# Side-chain swaps in a minibinder against a Rap1a immunity protein domain

Our target was a Rap1a immunity protein domain-containing protein from Rhodopseudomonas palustris, possibly just one domain of it. The site was a mostly helical surface, where glycines lay among hydrophobic side chains and a few charged ones.

Here is the target sequence: MELIVTTNREILMRLYIALSLLGVFNFANPVLAGSEFTGNELLVACNSSDEMVKLVCRKYIAGIAQGMRIGISIAGKNGDCLPDQATETQLTRIAVKFMTEAPEHLHYPAAPIVALGLRSVFKCPTQ

And here is the 87-residue minibinder we started from: QKKISIDPEILKEFIKNFLRDFISTGLFFGPDFNPEDAIEIAKDHLSDFAKLFGLDEKDVEKFVKDALKDFKNDPNAKKLAKLLKDH

Co-folded model of the target and the binder:
Amino acid sequence: MELIVTTNREILMRLYIALSLLGVFNFANPVLAGSEFTGNELLVACNSSDEMVKLVCRKYIAGIAQGMRIGISIAGKNGDCLPDQATETQLTRIAVKFMTEAPEHLHYPAAPIVALGLRSVFKCPTQ
Amino acid sequence: QKKISIDPEILKEFIKNFLRDFISTGLFFGPDFNPEDAIEIAKDHLSDFAKLFGLDEKDVEKFVKDALKDFKNDPNAKKLAKLLKDH
Repeated sequence: MELIVTTNREILMRLYIALSLLGVFNFANPVLAGSEFTGNELLVACNSSDEMVKLVCRKYIAGIAQGMRIGISIAGKNGDCLPDQATETQLTRIAVKFMTEAPEHLHYPAAPIVALGLRSVFKCPTQ
Repeated sequence: QKKISIDPEILKEFIKNFLRDFISTGLFFGPDFNPEDAIEIAKDHLSDFAKLFGLDEKDVEKFVKDALKDFKNDPNAKKLAKLLKDH
């Protein structure tokens, strides 16, 4: 048998099975649907040994950071919040550290947890 | 770089949910945030992401437009904004 796993269906199946064993939503739903995607699921993704799952973590965190930048810029609030030189890797390390060190928040949706972690480090305006 | 293929319906749903979270975060930090003003930045970010899954720029633009249309009625956007305000 030479079923070389180059299709996204097999990759999704492997990720789905792994997340189901951890008692989370269907993988297609927790990450892709976003409805019950909490800090718990995001942190598991960020610590995964699967390169595709870790990539989802990094791109999600970077995207939330871009939403923060745009909102802060449009509000006319400035300073050094979220410097343009902060790489996706740096932002990911910061968010993962926050989630790891503050597990009491992990049951909340992932986006506000990421935003909270980033604003606390970069002193982003809250209001 | 490894090519990754995914079912387009699953990728579409992920992009829509990502855009919801992106827009909600923008609105929290800047209440005058207009998602249409940010659409080019969202397209650029999603384009990089979609290339990892084999989608082209036309597909990404279509997904962005669909997600903006759906944004106003998404209750999860309200939950995210409330949580950010409470913390």

Every structure and every verdict on binding here came from computation, and none from experiment.

In the starting model, the binder's first helix laid F14, F18, D21, F22, T25 and F29 against the target, with support from the following loop and helices 2 and 4. A script chose the swaps, making each variant from the best design so far, which I'll call the reference.

## I10L and F33V

Let's begin with a pair. Binder I10, in helix 1, had no steady partner, while F33, in the following loop, rested on target I70 and I74. Versus the starting design, this variant was predicted to be the weaker binder. It had no reliable pose, so I can only suggest that valine covered the isoleucines poorly, and I10L may have contributed.

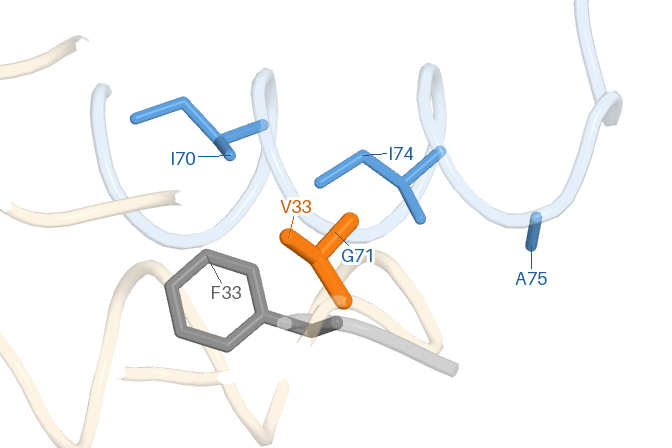
Binder F33V laid onto the earlier pose, with the old side chain gray, the new one orange, and target I70, G71, I74 and A75 blue. Throughout, dashed lines are the polar contacts of just the one model drawn; the text goes by what most predictions agree on, which may be fewer bonds.

## F33K

Next, the same ring on target I70 and I74 became lysine, with nothing else changed. The modelled interface bound worse, and its geometry was uncertain. A charged, flexible chain was probably a poor substitute on that hydrophobic patch.

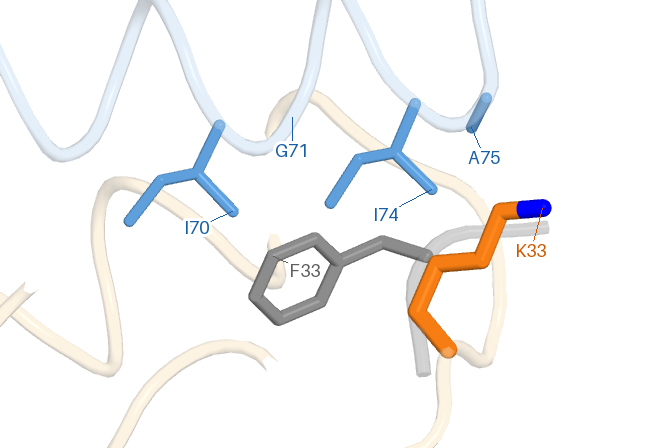
Binder F33K beside target I70, G71, I74 and A75.

## F29L

Binder F29, at the end of helix 1, reached across target M68, G71, I72, A115 and R119. As a result of F29L, predicted affinity decreased. No dependable pose emerged, but since leucine is also hydrophobic, the ring's size and flat shape likely mattered.

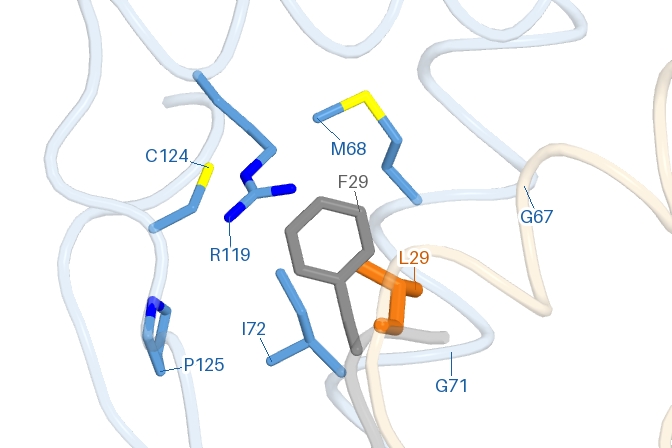
Binder F29L with nearby target residues, including M68, G71, I72 and R119.

## F14Y and D21L

In helix 1, binder F14 touched target V56, while D21 hydrogen-bonded to target Y60 and lay against it and A111. When binding was computed, the result was a loss relative to the reference. The new contacts were unresolved. Leucine's side chain cannot make that hydrogen bond, but either swap could have been responsible.

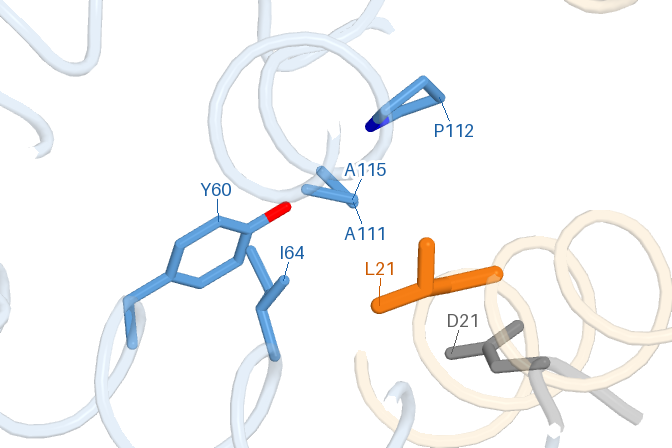
Binder D21L near target Y60, I64, A111, P112 and A115.

## T25E and L83V

Binder T25, in helix 1, sat on target I64 and M68, and L83, in helix 4, met target Y108, P109 and P112. With both swapped, predicted binding went down, and the binder could not be placed reliably. Burying a glutamate among hydrophobic groups was a plausible cost, though we can't separate it from the shortening of L83.

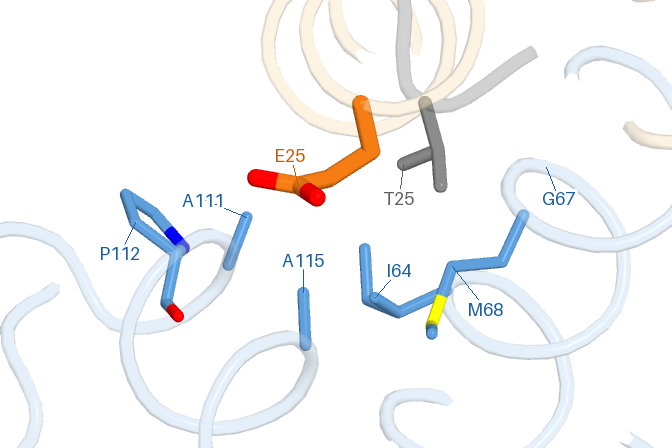
Binder T25E among target residues including I64, G67 and M68.

## D21Q and L52V

Here binder D21, the hydrogen-bond partner of target Y60, changed along with L52, which touched target L55 from helix 2. Against the reference, this variant was expected to be the weaker binder. Glutamine can hydrogen-bond, so aspartate's length or charge may have counted, but the pose was uncertain and valine's shorter reach could also explain it.

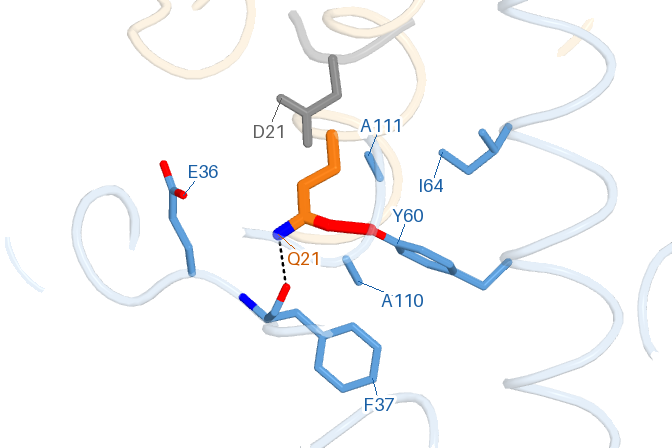
Binder D21Q with target residues including E36, F37, Y60 and A111.

## F29S and L52Q

These swaps put polar groups at binder F29, which covered the patch around target M68 and I72, and at L52, beside target L55. The interface was predicted to bind worse. There was no trustworthy structure to inspect, but lost hydrophobic contact at either position would account for it.

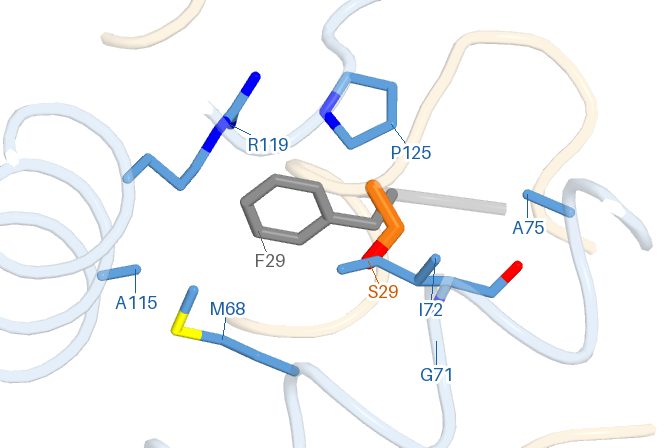
Binder F29S facing target residues including M68, G71, I72 and R119.

## F14E

Now binder F14, resting on target V56, became glutamate. Computed affinity fell, and the starting design remained our reference. The pose was again unsettled; presumably a carboxylate could not replace a ring against valine.

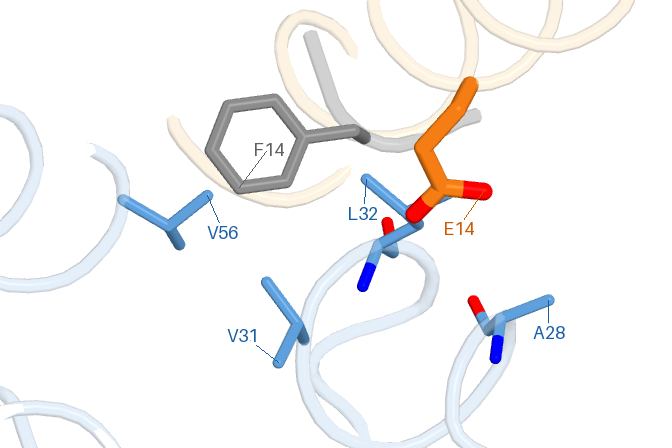
Binder F14E laid onto the earlier pose, with target A28, V31, L32 and V56.

## N17I

Binder N17, in helix 1, had no steady contact with the target. When we looked at predicted binding for N17I, the result was a large gain, and this variant became the reference.

The isoleucine had no steady partner either, but the pose shifted. Binder F49 picked up target L55, while binder L83 left target P109 and binder H87 lost its backbone hydrogen bond to target R119. Those contacts hardly explain so large a gain. Perhaps isoleucine steadied the helix or extended its hydrophobic face.

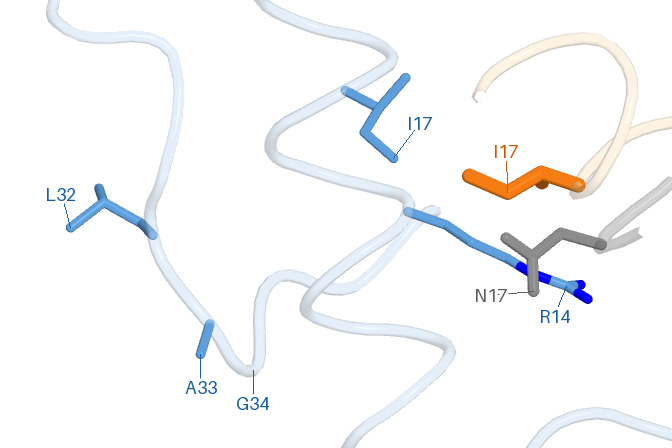
Binder N17I near target R14, I17, L32, A33 and G34.

## F14Y

With N17I carried forward, this swap added a hydroxyl to binder F14, the ring on target V56. Predicted binding went down versus the reference.

In a shifted pose, the tyrosine lay on target L19 and L22 instead. Binder I10, E13 and T25 gained target L19, V24 and I64, respectively, so new contacts were no guarantee of improvement. The hydroxyl may have fitted poorly beside V56.

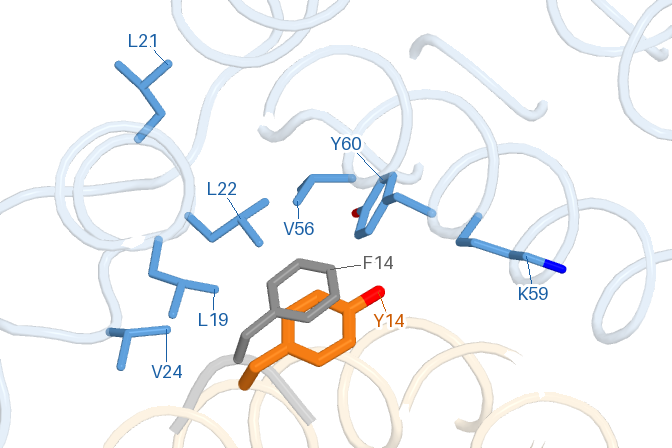
Binder F14Y with target residues including L19, L22, V56 and Y60.

## F18Y

What about the same hydroxyl one turn along, at binder F18, which lay on target G63? This variant was predicted to be about as good a binder as the reference, which stayed in place.

The tyrosine kept G63 and added target K59. As the pose moved, binder H45 lost its packing on G63 and its hydrogen bond to the K59 backbone, so gains and losses may have cancelled.

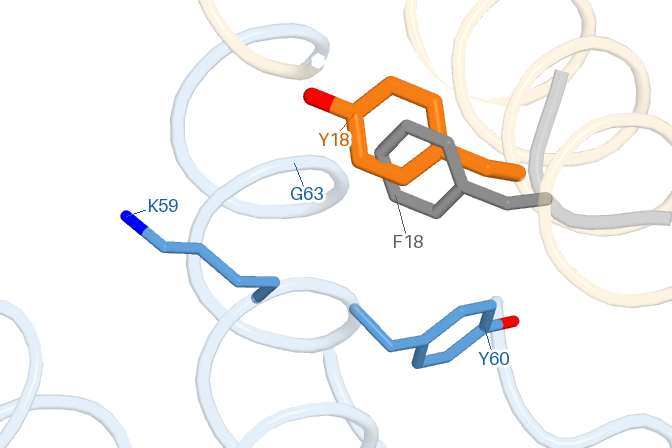
Binder F18Y by target K59, Y60 and G63, with the old binder laid onto the new pose.

## L27F

Binder L27, in helix 1, made no lasting contact with the target. With phenylalanine there, the modelled interface bound worse. The pose shifted, yet the ring found no partner, so the contacts offered no explanation. The extra bulk might have disturbed the binder's own packing.

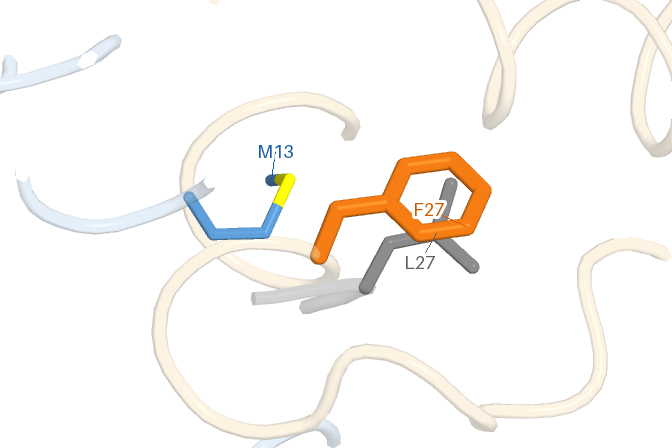
Binder L27F and target M13, with the old binder laid onto the new pose.

## F22H

Binder F22, in helix 1, lay across target Q66, G67 and I70. As a result of F22H, predicted affinity decreased sharply.

Histidine kept Q66 and hydrogen-bonded to the backbone of target G63 and G67, but no longer packed against G67 or I70. In the altered pose, binder H45 also lost its packing on G63. Polar groups must shed water to pair up, and these bonds probably could not repay the lost hydrophobic contact.

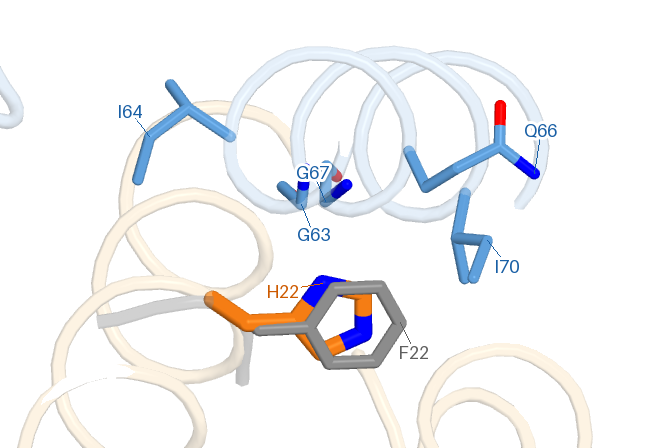
Binder F22H against target G63, I64, Q66, G67 and I70.

## L84V

Binder L84, in helix 4, had touched target P112 at the start, but had no steady partner in the current reference. For L84V, the computed result was a large loss of binding.

Valine reached P112 in a shifted pose, while binder I6 met target L12 and binder I10 met target Y16 and L19. These additions don't explain the loss. Valine is less suited to helices than leucine and may have unsettled this one.

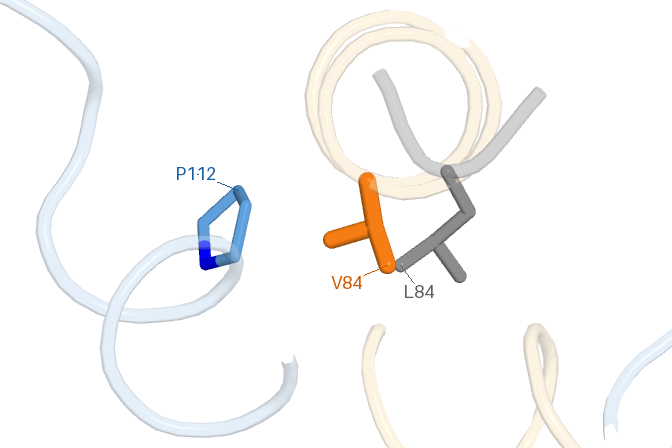
Binder L84V next to target P112.

## A77Y

Also in helix 4, binder A77 had no regular target contact. With tyrosine in its place, predicted binding was down.

The tyrosine found no partner, though the pose changed: binder I6 and T25 gained target L12 and I64, respectively, and binder R20 hydrogen-bonded to the backbone of target S35. The cause was unclear, with crowding inside the binder one possibility.

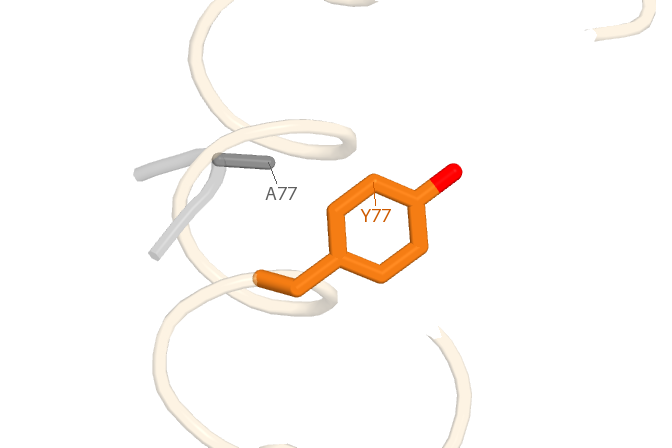
Binder A77Y, with the old binder laid onto the new pose and no target residue close enough to draw.

## S5A and E13K

Neither binder S5, in the opening loop, nor E13, in helix 1, touched the target steadily. Versus the reference, this variant was predicted to be the stronger binder, and both swaps were carried forward alongside N17I.

The pose shifted, but neither new residue gained a steady contact. Reversing the charge at position 13 might have improved longer-range electrostatics, although neither swap can take the credit alone.

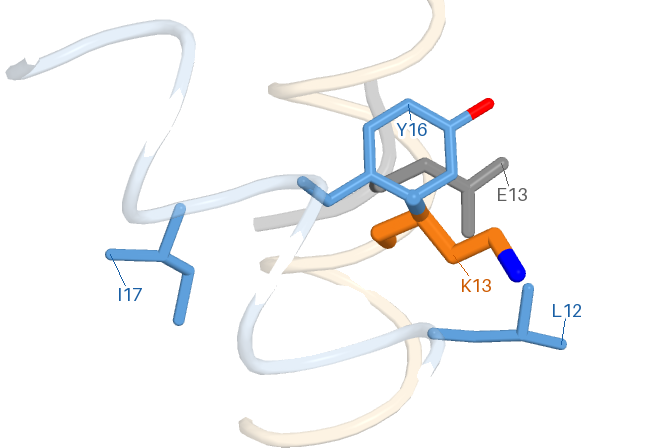
Binder E13K near target L12, Y16 and I17.

## G26I

Binder G26, in helix 1, only grazed target G67 and G71. For the G26I variant, the modelled interface bound better, making it the new reference.

With the pose adjusted, isoleucine settled against target G67 and I70. Glycine facing glycines can leave an empty space, which the hydrophobic side chain probably filled. Replacing glycine may also have stiffened the helix.

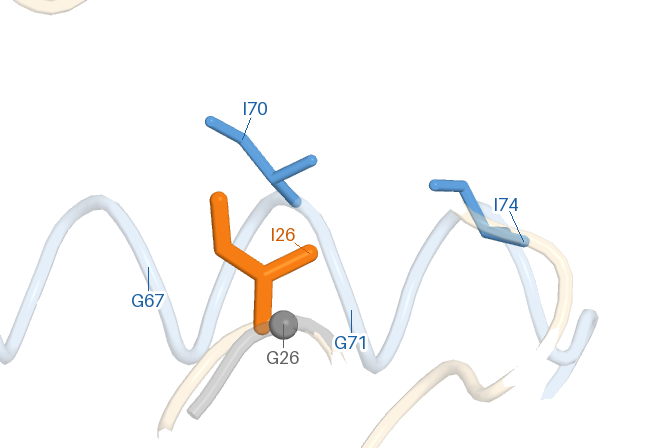
Binder G26I against target G67, I70, G71 and I74, with the old binder laid onto the new pose.

## F14I and N34P

By now binder F14 touched both V56 and Y60 on the target, while binder N34, in a loop, had no steady partner. Computed binding for this pair showed a large loss relative to the reference.

Neither new residue held a contact. The pose moved, bringing binder P31 onto target I74 and A75. Meanwhile binder F18 lost target G63, F29 lost target R119, and G30 lost its backbone hydrogen bond with target G71. Removing the ring and constraining the loop could both have contributed.

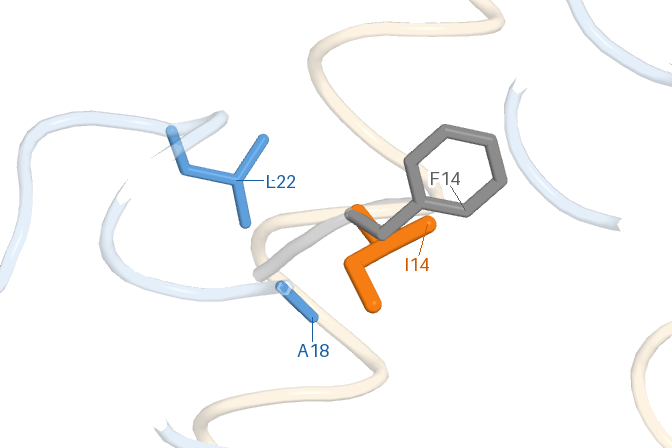
Binder F14I near target A18 and L22, with the old binder laid onto the new pose.

## F14A

This swap cut binder F14, on target V56 and Y60, back to a methyl group. Predicted binding went down versus the reference. The pose shifted and alanine made no steady contact, most likely because it was too short to reach.

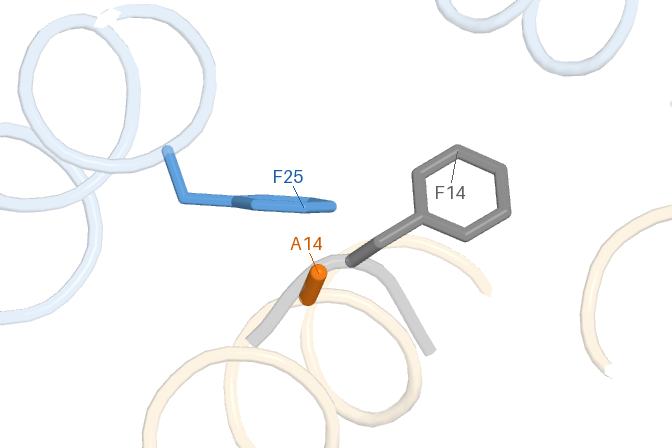
Binder F14A and target F25, with the old binder laid onto the new pose.

## S5A, E13K, N17I and G26I together

The best design overall carried these four swaps: QKKIAIDPEILKKFIKIFLRDFISTILFFGPDFNPEDAIEIAKDHLSDFAKLFGLDEKDVEKFVKDALKDFKNDPNAKKLAKLLKDH

It was predicted to bind far better than the start, and its interface was modelled with confidence. Binder I17 now touched target F37, and helix 4 no longer made steady contact.

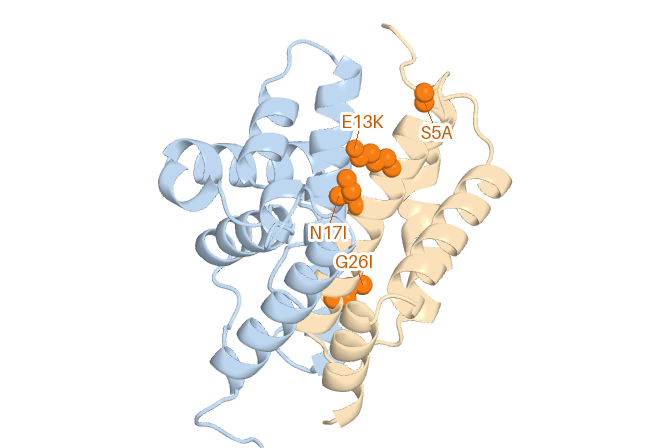
The whole final complex, with the target pale blue, the binder pale orange and the side chains that differ from the start as orange spheres.

So what did this target want? The predictions favored a hydrophobic helix face laid over target G63, G67 and G71 and their neighbors. On the binder, that meant phenylalanine at 14, 22 and 29 and at loop position 33, isoleucine at 17 and 26, and a ring at 18, where tyrosine did about as well.

Polar contacts bordered that face in the model. Binder D21 hydrogen-bonded to target Y60, and binder H45 to the backbone of target K59 and G63, while binder R20 and D48 formed salt bridges with target E36 and K59, respectively. Binder F49, L52 and F53 covered the patch around target M52, L55 and V56. None of these was swapped alone, so their individual worth was less certain.

The predictions argued against shrinking the rings at 14 and 29, against polar or charged replacements at 14, 22 and 33, and against assuming that positions without contacts were free, since bulkier residues at 27 and 77 and valine at 84 all fared worse. What they favored was keeping the aromatic contacts and adding hydrophobic side chains in the spaces between them.